A small helical protein has an awkward chemical problem to solve on the DUF4178 domain-containing protein from Nonlabens sp. The site combines strands rich in small polar side chains with exposed leucines, aromatic rings and charges of both signs. A binder has to cover the greasy parts without stranding polar groups away from water. Every structure and binding effect here comes from computation, not from measurement.

Target sequence: MFWNKKNPDLNKLGLGTGLKTQKEKWTVTEISNYDWGVDGRSVEYLLTSGDGREAYLEVERFEGENEIYFSEVVPIERNILEQAIKDAGIIFKDINFELDEHYNGSFKNETLMTSWRPVESFLFYDLNEMMITIEVIENTKFQAFYGKEITENEIKF

Starting binder: VSYLDLDEEALENLTEEEMMLLAEEIGELLEDAEAGQPSESVEEIFAFIQRLLRAAVKNDSPKAVQAFAALFAQLVSIYPDDPSIDLFRRPR

Folding the sequences together gives this model.
């Protein structure tokens, strides 16, 4: 037992946990939860590299399986994000992304111990299944993410 | 507090033991702030804890990561409406 490293449950990582994915070493520095109601629940980890780069790992458990997303914040102005939602589309780096999924739920930053706040999430995909996600918290905070779905075997501990 | 003047190289050279001692000192500072006796500006404390968290990540010090993340959360609980929260953490 002492010499046998088991992979931790991706839904239950703690602050300070180290992991490797996307050819980089990361440390979990923040933990948040989403409650999408009937559409399920997910946990999200802020990943920080030794160089100070940041990314997000979101783990959604649905019907006994994990869906896992890796993403980074992209700086897109709010008015462009608002227009993307209205148009159901956004052009990013000369690539067209089309709106495919829309969720309403609640978001809580567990590390900062915030209250649950309303959140909307808008998922746009290109032809290669790369994603732009626009999140709107409390109808006031807009943020965009660029990322993709990954598999559990892409994550090493 | 003189630790607020340390540059990034100095923070990155702290041992885990030194980081944990700093976490205890910052914890006492936050207890004073919670009691209404703050000795430092709120923005400077937020920035310092963030710098320490990044140093703890770089040094692969999970105990220090946990300690500094908890201190940041404690500071947020004392000043939940302070705009510095958004300046020094990516908004979520």

In this 92-residue binder, helices 3 and 4 and the loop between them meet the target, as does the C-terminal tail. Each design is made from, and compared with, the best design so far.

Q: How would the binder edits Lys58 to Phe, Ala69 to Ser and Asp86 to Glu change the interaction with the target?

A: They likely wouldn't change it, the prediction says, and they are not kept. Position 58 only grazes target Gly50 either way, and position 69 stays in faint contact with target Leu15, Thr29 and Thr111. The longer Glu86 reaches a salt bridge with target Lys141, while binder Val65 loses contact with target Thr27.

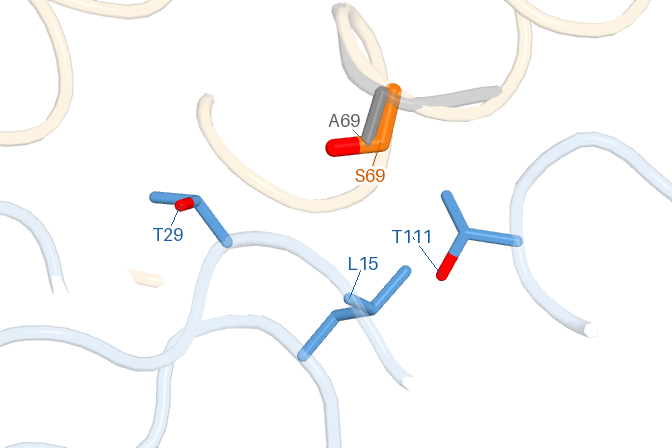
Ala69 to Ser near target Leu15, Thr29 and Thr111, with the old side chain gray, the new one orange and target residues blue. In every panel, a dashed line is a polar contact in that particular model; the description keeps to bonds found in a majority of the models.

Q: Is binding worse or better with Val57 to Met, Asp60 to Tyr and Arg89 to Tyr?

A: Far worse, as modelled, with no reliable placement of the binder. Val57 sits against target Thr27 and Thr48, while Asp60 and Arg89 form salt bridges with target Lys25 and Glu30. Tyrosines cannot reproduce those charge pairs and methionine may crowd the threonines, but the blame can't be divided.

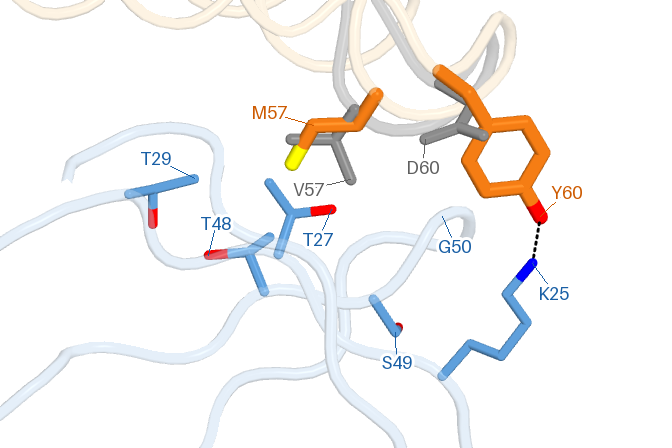
Val57 to Met and Asp60 to Tyr near target Lys25, Thr27 and Thr48.

Q: Hypothetically, would Asp60 to Gln and Pro80 to Glu make this binder worse or better?

A: Much worse in the prediction, which leaves the binder's position uncertain. Neutral glutamine gives up the charge pairing with target Lys25. Pro80 has no steady target contact, though replacing a rigid proline could loosen its loop.

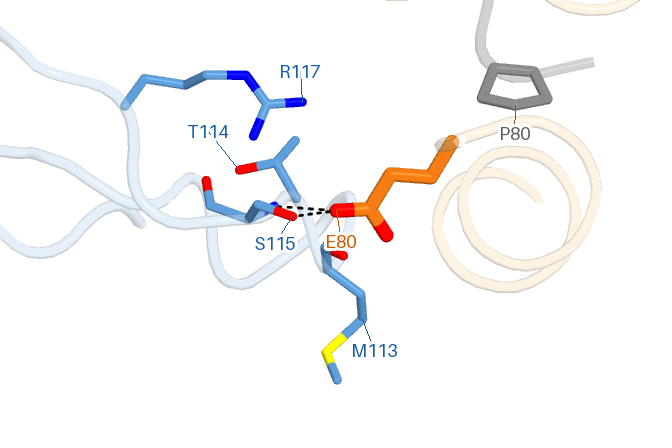
Pro80 to Glu near target Met113, Thr114 and Arg117.

Q: Do Val65 to Ile and Gln66 to Tyr hurt binding?

A: Yes, predicted binding suffers badly, and no dependable complex emerges. On helix 4, Val65 lies against target Gly16 and Thr27, and Gln66 hydrogen bonds to the backbone of target Leu15. So close to the target's main chain, there may be little room for larger side chains.

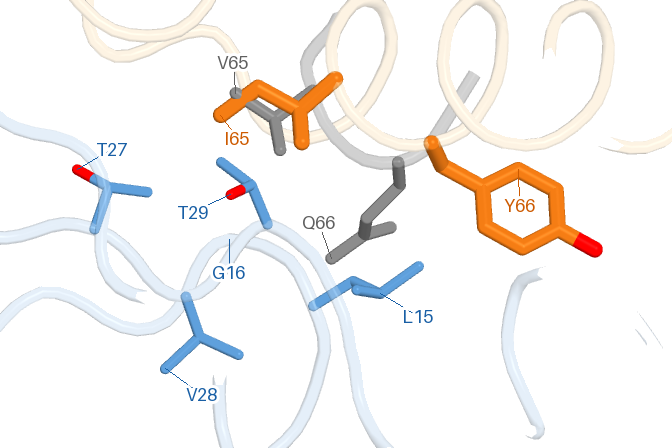
Val65 to Ile and Gln66 to Tyr near target Leu15, Gly16 and Thr27.

Q: Does the version with Arg89 to Ala and Pro91 to Arg improve on the best design so far?

A: Yes, predicted binding improves, and both edits carry forward. Pro91 only brushes target Gln143, but Arg91 hydrogen bonds to target Tyr34, lies against Tyr56 and Phe145, and forms salt bridges with Glu44 and Glu135. Arginine's flat, positive tip suits such a mix of rings and acids, which binder Arg92 also uses.

That plausibly outweighs the losses. Ala89 gives up target Glu30 and Leu112, Val65 leaves target Thr27, and Arg92 loses a backbone hydrogen bond to target Arg117.

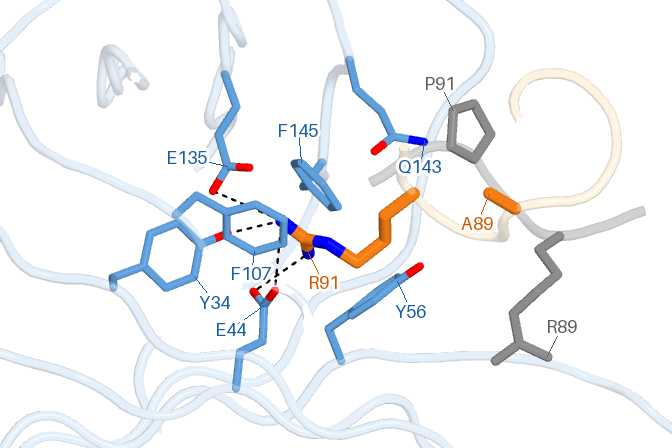
Pro91 to Arg and Arg89 to Ala, with target Tyr34, Glu44, Tyr56, Glu135 and Phe145.

Q: Asp60 to Ser, Arg90 to Gln and Arg92 to Lys would impair recognition of the target. True?

A: True, modelled recognition is impaired. Ser60 loses the salt bridge to target Lys25, and binder Arg91 comes off target Tyr56. Position 90 stays marginal. Lys92 keeps the salt bridges to target Glu44 and Glu135 and adds aromatic contacts, evidently without compensating.

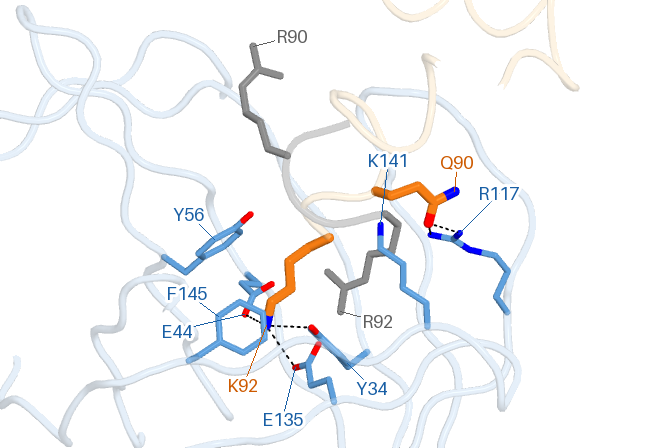
Arg92 to Lys and Arg90 to Gln near target Glu44, Tyr56 and Glu135, with the old binder laid onto the new pose.

Q: How would Arg54 to Leu, Asp60 to Arg and Phe72 to Leu change the interaction?

A: Hardly at all, by the prediction, so they are set aside. Leu54 settles against target Gly52, which Arg54 only skims, and position 72 stays just within reach of target Leu112. Arg60 loses the salt bridge to target Lys25, so that pairing seems dispensable, at least alongside these edits.

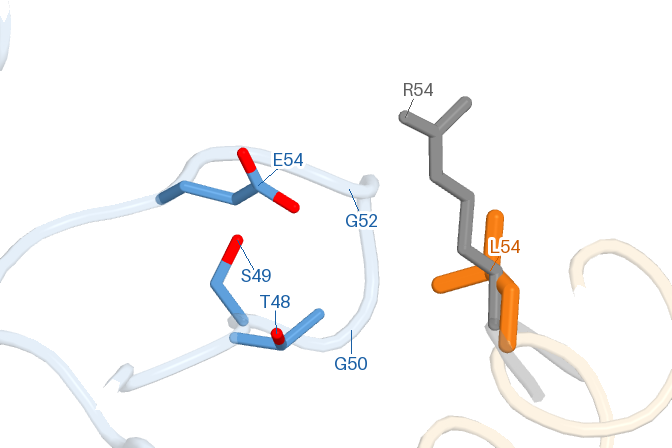
Arg54 to Leu near target Gly52 and Glu54.

Q: Is binding worse or better with Leu53 to Arg, Ala73 to Leu and Arg92 to His?

A: Far worse, computationally, with no trustworthy pose. Leu53 rests on target Thr29, where arginine could bury a charge. Ala73 already meets target Leu112, so leucine may not fit. Histidine, short and mostly neutral, is a poor replacement in Arg92's salt bridges.

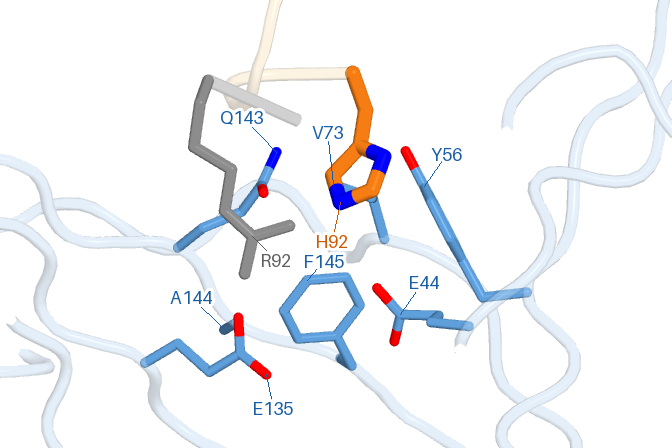
Arg92 to His near target Glu44 and Glu135, with the variant laid onto the earlier design's pose.

Q: Hypothetically, would Leu53 to Tyr, Phe72 to Ile and Arg91 to Glu make the binder worse or better?

A: Much worse, and the predicted placement becomes doubtful. Glu91 reverses a charge that pairs with target Glu44 and Glu135, inviting repulsion. Tyr53 adds bulk over target Thr29, while Ile72 replaces a ring that scarcely reaches target Leu112.

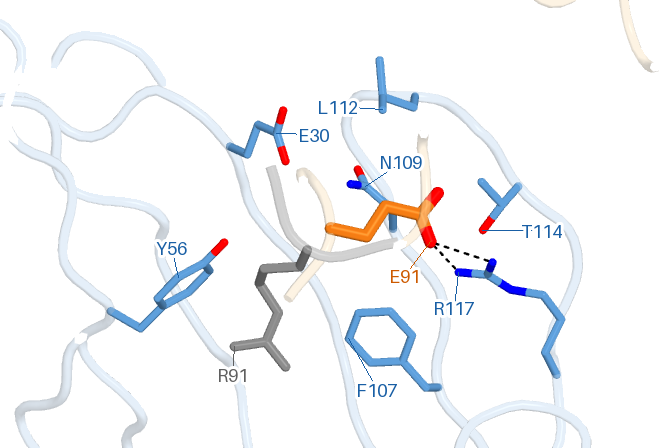
Arg91 to Glu, with target Tyr56, Phe107 and Arg117.

Q: Do Leu53 to Ala, Asp60 to Phe and Asp86 to Glu hurt binding?

A: Yes, severely in the prediction, which finds no convincing arrangement. Ala53 probably covers less of target Thr29, and Phe60 offers target Lys25 no opposite charge. Asp86 now pairs with target Lys141, and glutamate made that same contact earlier, so it is the least likely culprit.

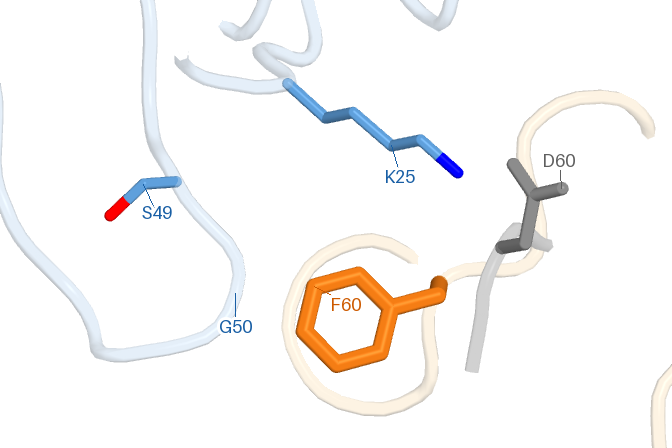
Asp60 to Phe near target Lys25, Ser49 and Gly50.

Q: Does the version with Gln66 to Tyr, Ala73 to Leu and Arg91 to Gln bind better?

A: No, predicted binding declines steeply, and the pose is unresolved. Gln91 lacks the charge for target Glu44 and Glu135. Tyr66 and Leu73 again enlarge helix 4 against target Leu15 and Leu112, and each has already appeared in a design that fared poorly.

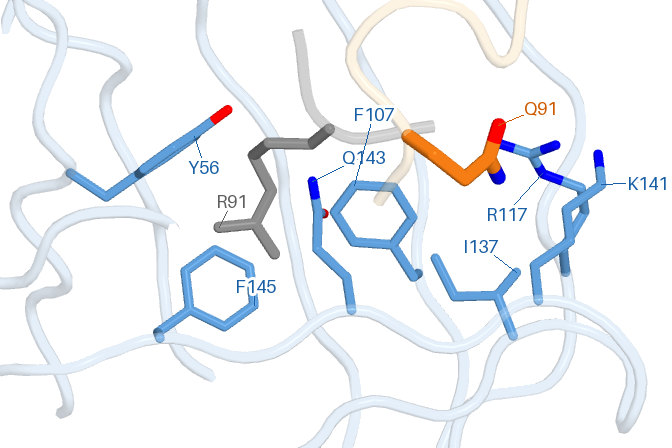
Arg91 to Gln, with target Tyr56, Phe107 and Phe145.

Q: Glu40 to Ala, Leu53 to Ile and Phe72 to Ala would impair recognition. True?

A: Not true; computed recognition improves, and all three edits carry forward. Position 40 has no steady contact, Ile53 still rests on target Thr29, and Ala72 remains at the fringe of target Leu112. But the pose shifts, bringing binder Phe46 onto target Leu112 as Arg91 leaves target Tyr56. Removing the ring at 72 may let the helices reseat, though no design isolates that edit.

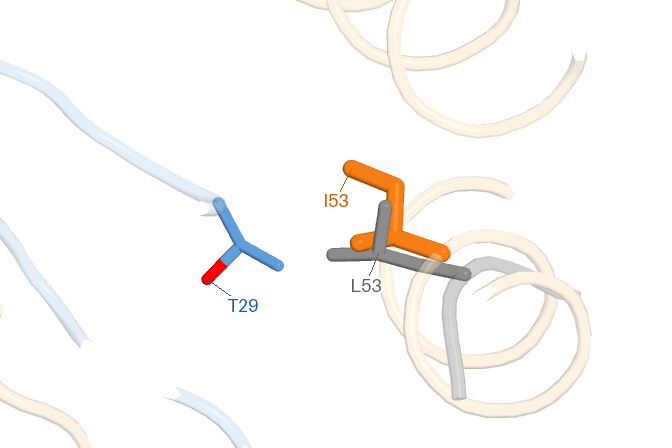
Leu53 to Ile beside target Thr29.

Q: How would Ala72 to Ile, Phe88 to Tyr and Arg90 to His change the interaction?

A: They are expected to weaken it greatly. The pose moves, and Ile72 takes up contact with target Leu112 as binder Ala73 loses it. Tyr88 drops Phe88's hold on target Ile137, perhaps because its hydroxyl prefers water, and His90 loses Arg90's faint contacts. Binder Arg92 gains bonds to target Tyr34, Glu44 and Glu135, which do not rescue the design.

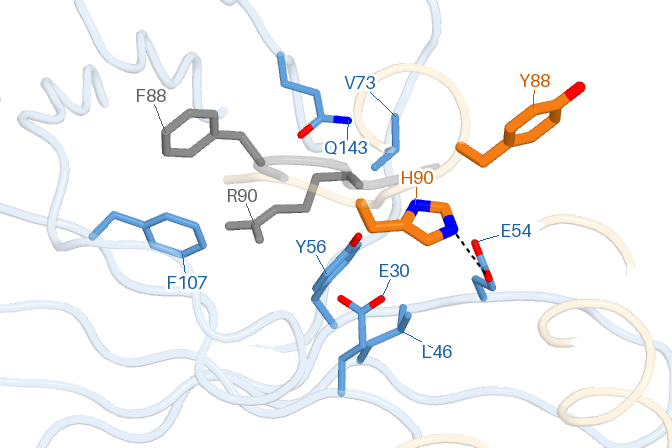
Arg90 to His and Phe88 to Tyr, with target Glu54, Tyr56 and Gln143.

Q: Is binding worse or better with Ala73 to Val and Asp86 to Tyr?

A: Far worse, as predicted, with no secure docking. Branched valine may crowd target Leu112 and is less comfortable in a helix than alanine. Tyr86 cannot form Asp86's salt bridge to target Lys141.

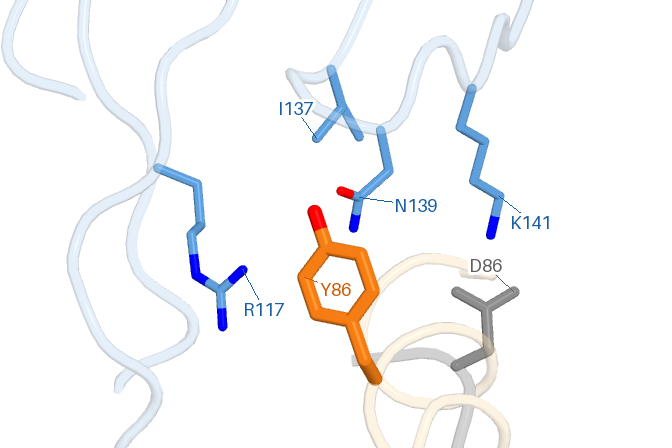
Asp86 to Tyr near target Ile137 and Lys141, with the variant laid onto the earlier design's pose.

Q: Hypothetically, would Ala73 to Val, Phe88 to Ala and Arg90 to Tyr make the binder worse or better?

A: Much worse, with the modelled pose again in doubt. Besides the possible crowding at 73, Ala88 removes the ring that covers target Ile137. Arg90 only skirts target Tyr56 and Gln143, so its contacts explain little.

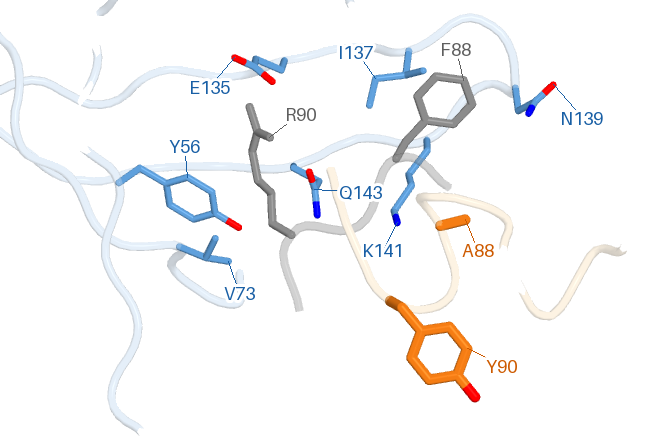
Arg90 to Tyr and Phe88 to Ala near target Tyr56, Ile137 and Gln143, with the variant laid onto the earlier design's pose.

The best design overall combines Arg89 to Ala and Pro91 to Arg with Glu40 to Ala, Leu53 to Ile and Phe72 to Ala. Its predicted binding is far better than the starting binder's, and its modelled interface is confident.

Final binder: VSYLDLDEEALENLTEEEMMLLAEEIGELLEDAEAGQPSASVEEIFAFIQRLIRAAVKNDSPKAVQAFAALAAQLVSIYPDDPSIDLFARRR

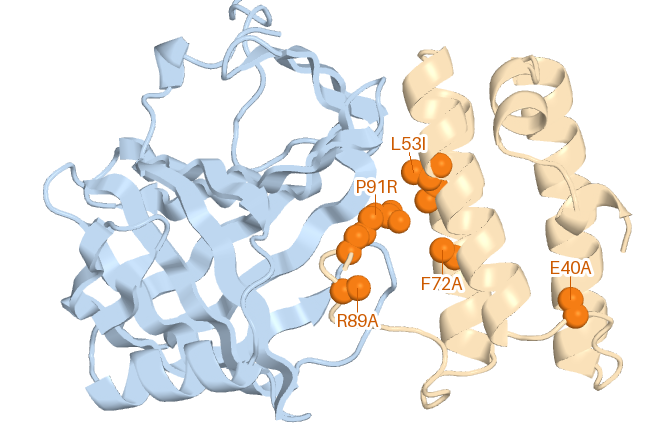
The final complex, with the target pale blue, the binder pale orange and side chains that differ from the start as orange spheres.

So what does this target want? The predictions favor a close, largely nonpolar fit. Binder Phe46, Ala73 and Val76 surround target Leu112, with alanine at 72 nearby. Ile53 covers target Thr29, and Val57 meets target Thr27, Thr48 and Ser49. Pro62 and Val65 lie over target Gly16, while Gln66 supplies a hydrogen bond to the backbone of target Leu15.

In the tail, they favor hydrophobic Leu87 and Phe88 against target Thr114 and Ile137. Acids at 60 and 86 complement target Lys25 and Lys141, although one design tolerates arginine at 60. Arginine at 91 arrives with an improvement, but its salt bridges are not among the final design's main contacts.

The predictions disfavor extra bulk at 65, 66 and 73, isoleucine at 72, aromatic rings at 60, straying from leucine or isoleucine at 53, and giving up Phe88 or Arg91. Since these edits always come in groups, each warning is an inference from the pattern.